A nanobody against a bacterial GIY-YIG domain protein

A tryptophan sits on a strand of our target, a bacterial GIY-YIG domain-containing protein, offering both a broad ring and a hydrogen bond donor. The site around it spans strands, helices and a loop. Every structure and binding effect here is computed, and none is measured.

The target: MGTRQYWTYILVSGSGNAMYIGVTNDLERRIWEHRNGQGSEFARKYRATRLVYAEEYDNPNDAIAREKQLKGWRRERKNELVRTINPEFRDLMPSE

The starting nanobody, our first lead: EVQLVESGGGLVQAGGSLRLSCVASGITISHRNMAWYRQPPGNERDWVATIISRFTVYADSVKGRFTVSRDNAKNTLYLQMNSLEPEDTATYYCWDARSEIWGQGTLVTVSS

The two are predicted to dock like this:
């Protein structure tokens, strides 16, 4: 009962200069949408399609609260968070 | 209070295998972002592997040889290390990103 999951996630552009933070209940579908130009207008404009960070929640309100928190951080603090578990900013969902 | 306790280290011959365990208390590790780091003698801690949700990523030096996994029922994170090399000699630490807690470490020594 209750296998629903929610993610707060971070995408970066190829160069790493643009960063997008979002929330979803279907991470694979949402990343596919971003990579096919059907994601957010910001992420599409700056080509932020590399998934470098995610946090998983059972409760959507927790994911939304985290998204709001992360959006309020300066860029270097967000970079530090990513580095704690993905220091090389690797794509978590690489294409074949 | 969050505690992480690593175990499974020891002396092993090059080419051998070990499985490290990190037992968590004070948190439930399911779906948490967790990582393994190692500190070779006289050096800084180096990132080894990370598990984020169901995704895993590895440092190039261990890719293909090490596997991170977790057992939610036992609240335990694992690092399976195969084809060990002397350069893998280090104290291995687990890390929980949310709590920012390190374990105490477990020593792995790989002899040639």
């Amino acid at each position: 009962m209750g296998t629903r999951q929610y993610w707060t996630y971070i995408l970066v552009s190829g160069s790493g200069n643009a960063m997008y933070i979002g929330v979803t209940n279907d991470l694979e579908r949402r990343i596919w949408e971003h990579r096919n130009g059907q994601g957010s207008e910001f992420a599409r404009k700056y080509r932020a399609t590399r998934l470098v960070y995610a946090e998983e929640y059972d409760n959507p309100n927790d994911a939304i609260a985290r998204e709001k928190q992360l959006k309020g951080w300066r860029r270097e603090r967000k970079n530090e968070l990513v580095r704690t578990i993905n220091p090389e900013f690797r794509d978590l969902m690489p294409s074949e | 209070e969050v505690q992480l306790v690593e175990s499974g280290g020891g002396l092993v011959q090059a080419g051998g295998s070990l499985r490290l365990s990190c037992v968590a208390s004070g948190i439930t590790i399911s779906h948490r972002n967790m990582a393994w780091y190692r500190q070779p003698p006289g050096n800084e801690r180096d990132w080894v592997a990370t598990i984020i949700s169901r995704f895993t990523v590895y440092a190039d030096s261990v890719k293909g040889r090490f596997t991170v996994s977790r057992d939610n029922a036992k609240n335990t994170l694992y690092l399976q290390m195969n084809s060990l090399e002397p350069e893998d000699t280090a104290t291995y630490y687990c890390w929980d990103a949310r709590s920012e807690i390190w374990g105490q470490g477990t020593l792995v020594t790989v002899s040639s």

Numbering runs sequentially along each chain, without an antibody scheme. Every substitution is in the binder.

With arginine in place of Ser53 in CDR2, does predicted binding match, exceed or fall short of the current lead's?

Result: It falls short. Serine hydrogen-bonds to the target's Trp7 and Glu56. Arginine rests against both and forms a salt bridge with Glu56, but the binder's Ile52 and Phe55 lose contact with the target's Leu92. Its bulk probably unsettles the loop.

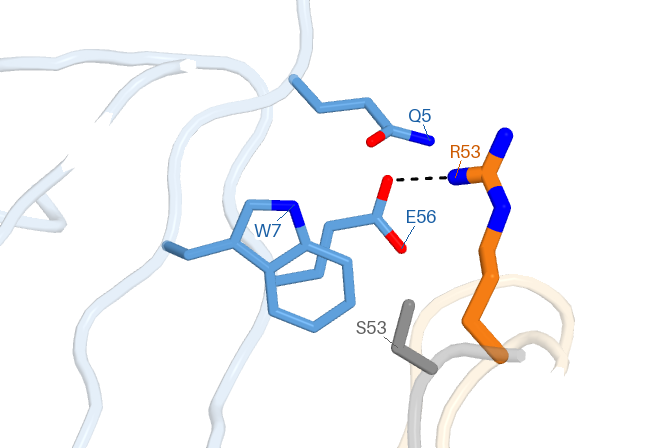
Arginine replaces Ser53 near the target's Gln5, Trp7 and Glu56, with the old side chain gray, the new orange and target residues blue. The close-ups each come from a single predicted structure, whose polar contacts are dashed; the text counts only contacts that most of the models share.

Might threonine in place of Ser53 make a weaker binder?

Result: Not weaker, just about equivalent in the prediction. Threonine touches the target's Glu56 without serine's hydrogen bonds, so these seem dispensable in this design.

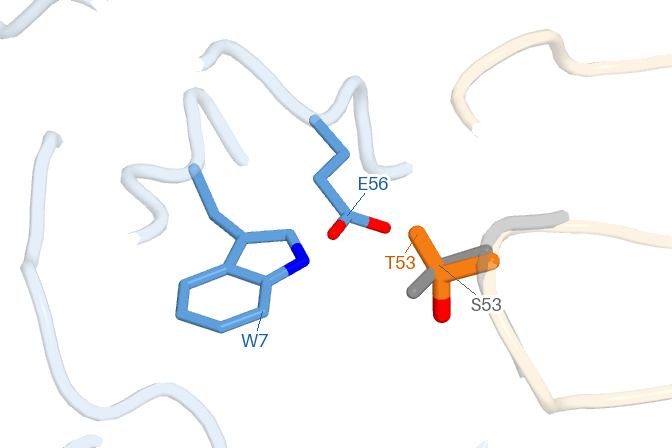
Threonine replaces Ser53 near the target's Trp7 and Glu56.

How does the binder fare with lysine in place of Asn33 in CDR1?

Result: It is predicted to bind far more weakly, with no reliable placement on the target. Asparagine hydrogen-bonds to the backbone of the target's Ala54 and lies against Ile85. A long, charged chain probably cannot reproduce that close fit.

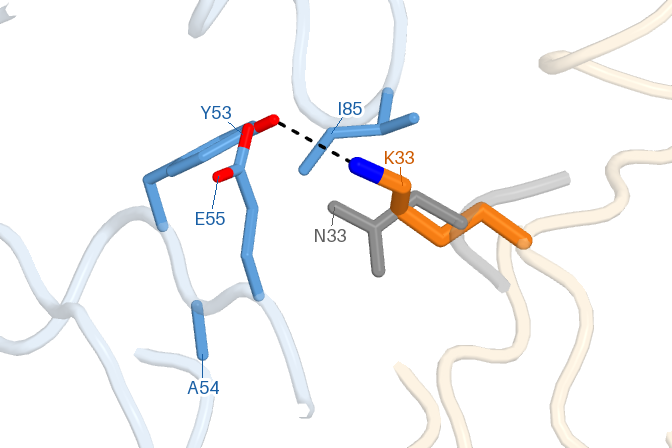
Lysine replaces Asn33 near the target's Tyr53, Ala54, Glu55 and Ile85.

Do phenylalanine in place of Thr50, histidine in place of Ser53 and glutamate in place of Arg54, all in CDR2, preserve binding?

Result: Predicted binding falls far short, and the complex is uncertain. Phenylalanine lacks the hydroxyl with which Thr50 can bond to the backbone of the target's Ile85, and histidine may crowd serine's spot. Glutamate puts a negative charge where Arg54 pairs with the target's Glu28. Any of these could be responsible.

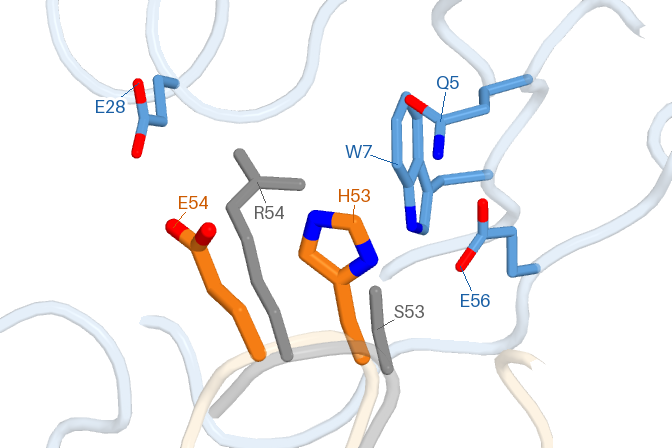
Histidine replaces Ser53 and glutamate replaces Arg54 near the target's Trp7, Glu28 and Glu56.

Would valine in place of Ala97 in CDR3 weaken binding?

Result: No, predicted binding is about the same. Alanine only grazes the target's Thr84 and Ile85. Valine settles against Ile85, but the binder's Trp95 loses its contact with Thr84, so the changes may cancel.

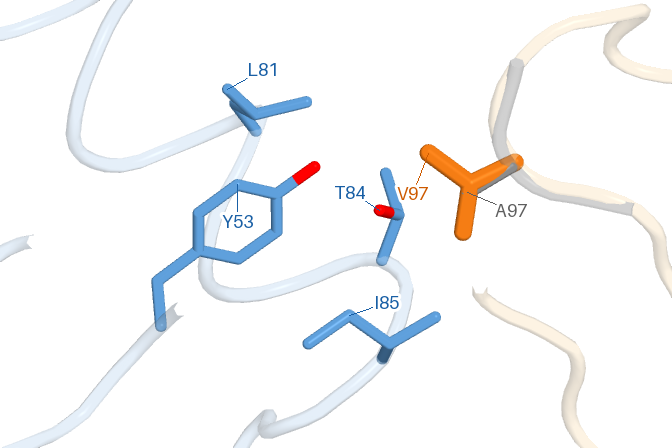
Valine replaces Ala97 near the target's Leu81, Thr84 and Ile85.

How does methionine in place of Asn33 compare with the current lead?

Result: Modelled binding is far weaker, with no dependable arrangement of the partners. Methionine is uncharged, so charge alone is unlikely to explain the lysine result. Both lack the short amide that bonds to the backbone of the target's Ala54.

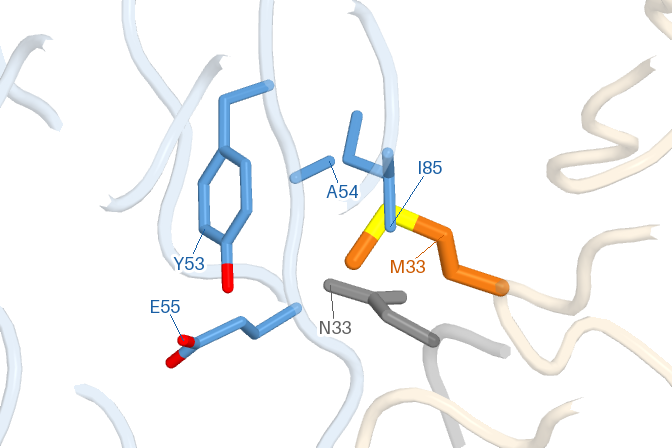
Methionine replaces Asn33 near the target's Tyr53, Ala54, Glu55 and Ile85.

Where does binding stand with threonine in place of Ile52, leucine in place of Ala97 and tryptophan in place of Arg98?

Result: Far short of the current lead's, by prediction, and without a trustworthy structure. Ile52 nestles among the target's Ala54, Ile85 and Leu92, a nonpolar patch that threonine would cover less well. The CDR3 substitutions add bulk, one where Arg98 meets the target's Tyr57. We cannot separate their effects.

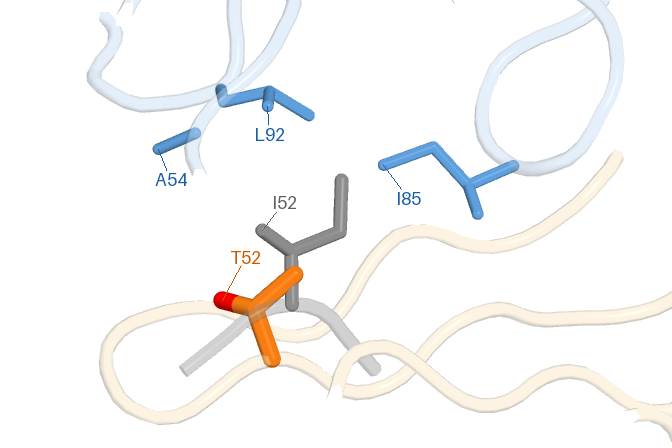
Threonine replaces Ile52 near the target's Ala54, Ile85 and Leu92.

Is the binder weaker with asparagine in place of His31 and histidine in place of Ala35 in CDR1, plus leucine in place of Val57 in CDR2?

Result: Yes, far weaker in the prediction, which finds no convincing fit. His31 touches and hydrogen-bonds to the target's Glu56, which asparagine may not reach. Ala35 and Val57 only brush the target, and larger residues could either fill space or collide. The cause remains open.

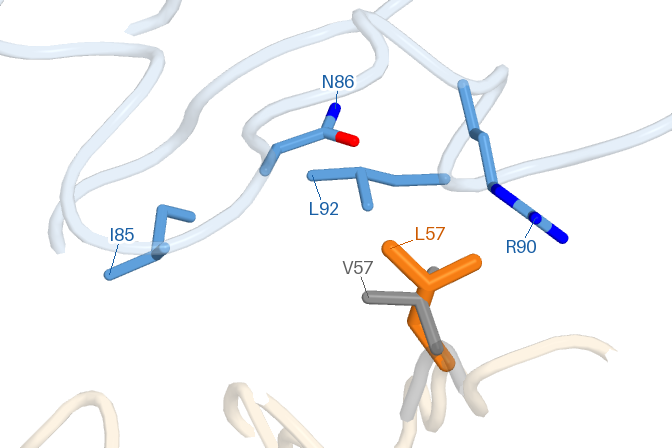
Leucine replaces Val57 near the target's Ile85, Asn86, Arg90 and Leu92.

What happens with alanine in place of Ser53?

Result: It is expected to bind much as the current lead does. Alanine gives up the hydrogen bonds to the target's Trp7 and Glu56 and scarcely reaches either. So far, modest size seems more important here than polarity.

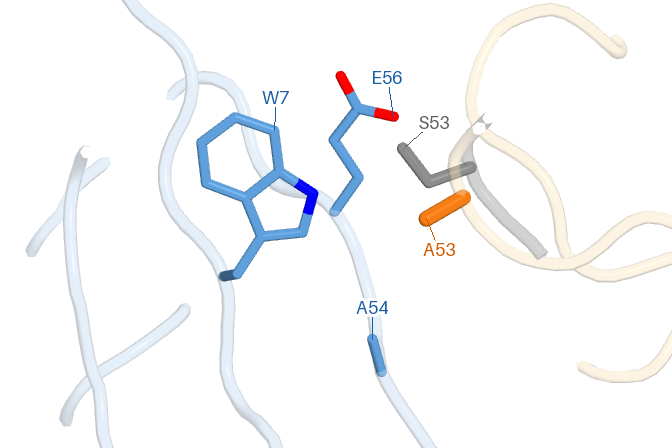
Alanine replaces Ser53 near the target's Trp7, Ala54 and Glu56.

Is binding retained with lysine in place of Arg54, arginine in place of Phe55 and tryptophan in place of Arg98?

Result: Predicted binding falls short. Lys54 makes no lasting contact, and Arg55 takes over the salt bridge to the target's Glu28. It keeps phenylalanine's contacts with the target's Leu92 and Met93 but loses Leu27, while Trp98 hardly reaches the target's Tyr57. These losses may outweigh gains elsewhere, including a hydrogen bond from the binder's Trp95 to the backbone of the target's Thr84.

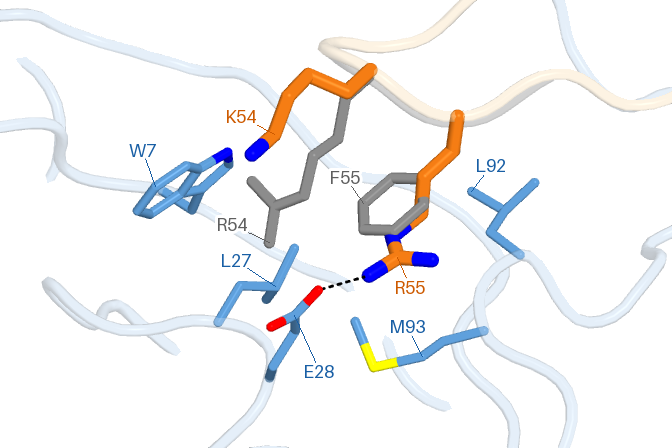
Arginine replaces Phe55 and lysine replaces Arg54 near the target's Leu27, Glu28, Leu92 and Met93.

Might threonine in place of His31, methionine in place of Thr50 and serine in place of Phe55 weaken the binder?

Result: Yes, greatly, according to the model, which cannot place it with confidence. Threonine shortens the reach toward the target's Glu56, methionine removes the hydroxyl beside Ile85, and serine is too small to cover Leu27, Leu92 and Met93. Each is a plausible contributor.

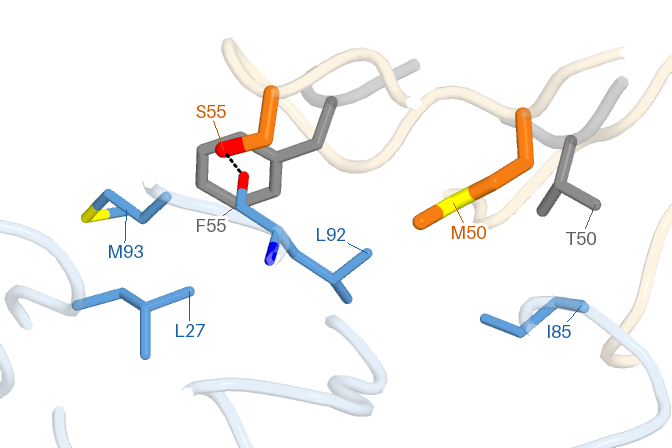
Serine replaces Phe55 and methionine replaces Thr50 near the target's Leu27, Ile85, Leu92 and Met93.

How does it bind with tyrosine in place of Ala35, serine in place of Ile52 and alanine in place of Val57?

Result: Far more weakly, we predict, and in no well-defined orientation. Tyrosine may crowd the target's Thr84, while the other substitutions strip nonpolar surface from beside its Ile85 and Leu92. Neither explanation is tested alone.

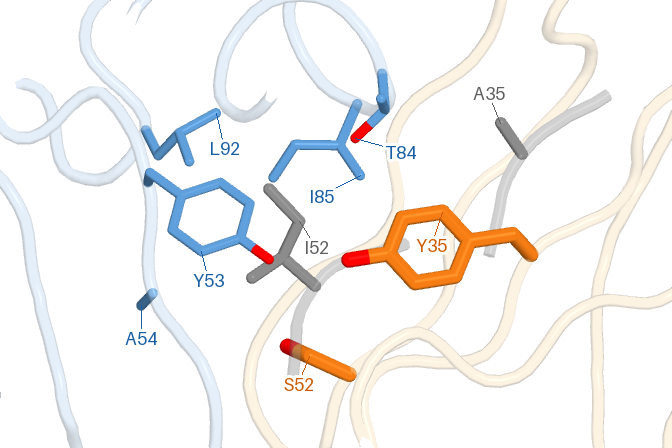
Tyrosine replaces Ala35 and serine replaces Ile52 near the target's Ala54, Thr84, Ile85 and Leu92.

Do lysine in place of Arg54, tryptophan in place of Phe55 and methionine in place of Arg98 raise, lower or retain binding?

Result: They roughly retain predicted binding. This time lysine keeps the salt bridge to the target's Glu28. Tryptophan covers the target's Leu27 and Met93, though not Leu92, and methionine lets go of its Tyr57. Conserving charge and aromatic character appears sufficient, and Arg98 looks replaceable.

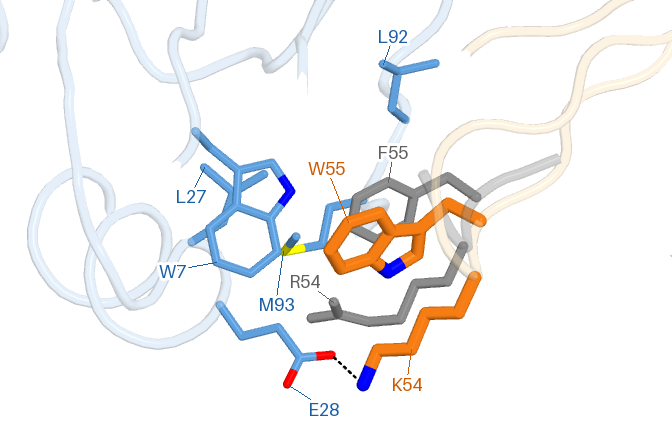
Tryptophan replaces Phe55 and lysine replaces Arg54 near the target's Leu27, Glu28, Leu92 and Met93.

Would serine in place of Thr50, glycine in place of Ser53 and lysine in place of Phe55 make a weaker binder?

Result: Not weaker; stronger, in fact, by prediction, and this becomes the current lead. Ser50 keeps threonine's contact and backbone hydrogen bond with the target's Ile85. Gly53 has no stable contact, and Lys55 trades nonpolar packing for a hydrogen bond to the backbone of the target's Leu92. The binder's Trp95 gains a hydrogen bond to the target's Thr84 and its Glu100 pairs with the target's Arg77, while Arg54 loses its salt bridge. This mixed exchange does not clearly explain the gain.

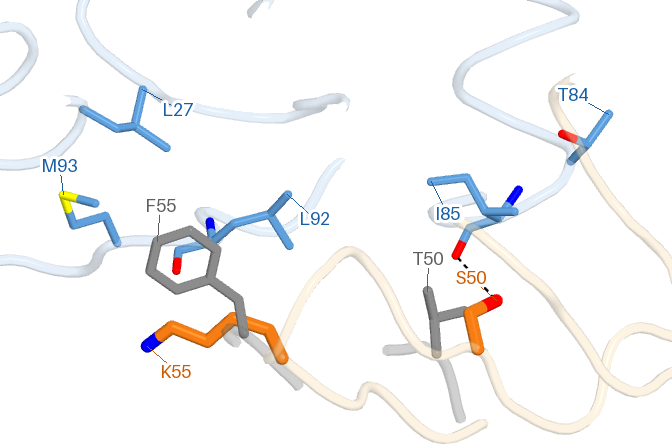
Lysine replaces Phe55 and serine replaces Thr50 near the target's Leu27, Ile85, Leu92 and Met93.

How does this new lead respond to leucine in place of His31, phenylalanine in place of Lys55 and leucine in place of Val57?

Result: It is predicted to bind more tightly, and all three substitutions carry forward. Leu31 exchanges histidine's hydrogen bond for packing along the target's Glu56, Tyr57 and Asp58. Phe55 again covers the target's Leu27, Leu92 and Met93. Leu57 presses against the target's Asn86 and Leu92, closer than valine comes, and the binder's Arg54 regains its salt bridge. Broader packing is the likely shared benefit. Leu57 also appears in an earlier losing trio, so a group's result cannot judge each member.

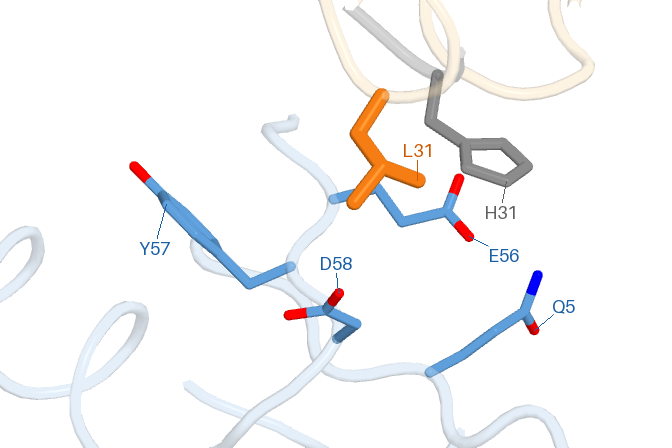
Leucine replaces His31 near the target's Glu56, Tyr57 and Asp58.

With asparagine in place of Arg54, glutamate in place of Leu57 and phenylalanine in place of Ala97, does binding match the current lead's?

Result: The prediction falls far short. Asn54 abandons the salt bridge to the target's Glu28, and the binder's Glu100 loses its own to the target's Arg77. Glu57 gains one with the target's Arg90 but brings charge against nonpolar Leu92. Phe97 reaches the target's Glu55 and Leu81, yet the new contacts apparently fail to repay the losses.

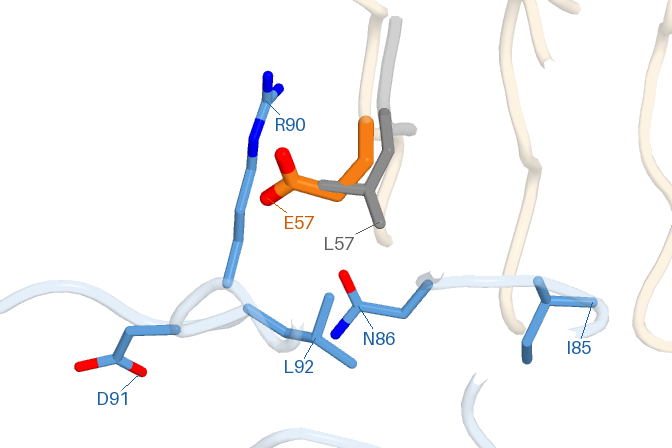
Glutamate replaces Leu57 near the target's Asn86, Arg90 and Leu92.

Does serine in place of Gly53 weaken the binder?

Result: No, it strengthens predicted binding and becomes the current lead. Glycine hardly meets the target's Trp7 and Glu56, whereas serine hydrogen-bonds to both. Since alanine and threonine match serine in the starting design, the gain may reflect a steadier loop or the altered neighbors as well as those bonds.

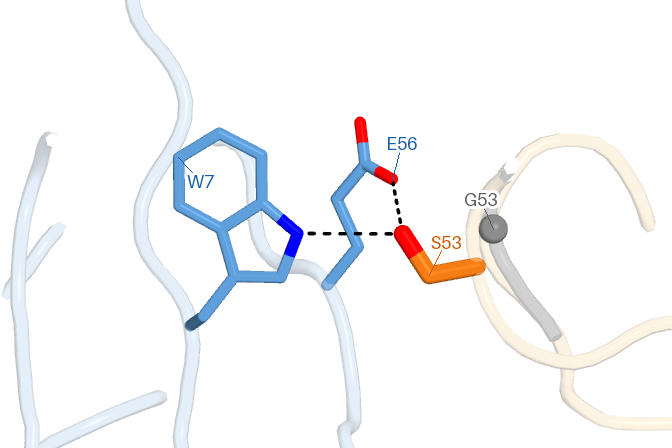
Serine replaces Gly53 near the target's Trp7 and Glu56.

This design is the best overall, predicted with a confident interface to bind far better than the start. It differs only by Leu31, Ser50 and Leu57.

Its sequence: EVQLVESGGGLVQAGGSLRLSCVASGITISLRNMAWYRQPPGNERDWVASIISRFTLYADSVKGRFTVSRDNAKNTLYLQMNSLEPEDTATYYCWDARSEIWGQGTLVTVSS

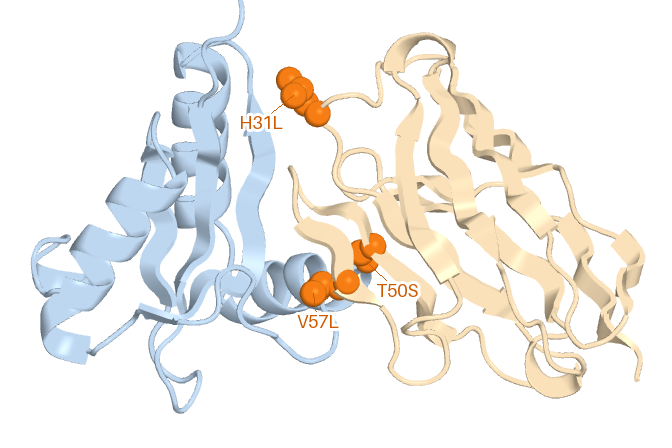
The whole final complex shows the target in pale blue, the binder in pale orange and side chains that differ from the start as orange spheres.

What, then, does this target want? The predictions favor nonpolar cover from the binder's Ile52, Leu57 and an aromatic residue at 55, spread over the target's Ile85, Leu92, Leu27 and Met93, with Leu31 along its strand at Glu56 and Tyr57. They favor short polar side chains where the binder meets target backbone: Asn33 at Ala54 and Ser50 at Ile85. Binder position 53 suits a small residue, preferably serine, facing the target's Trp7 and Glu56, and position 54 suits a positive charge facing Glu28. The binder's Tyr37 and Trp95 hold the target's Thr84 throughout the best design's edge along that helix, while its Trp47, Tyr58 and Asp60 meet the target's Arg90.

The clearest things to avoid, by prediction, are long side chains at binder positions 33 and 53. Bulk at 35 or 50, a small polar residue at 52 and loss of positive charge at 54 are also suspect, though they appear only in combinations. A new salt bridge deserves little trust if it disturbs the packing around it.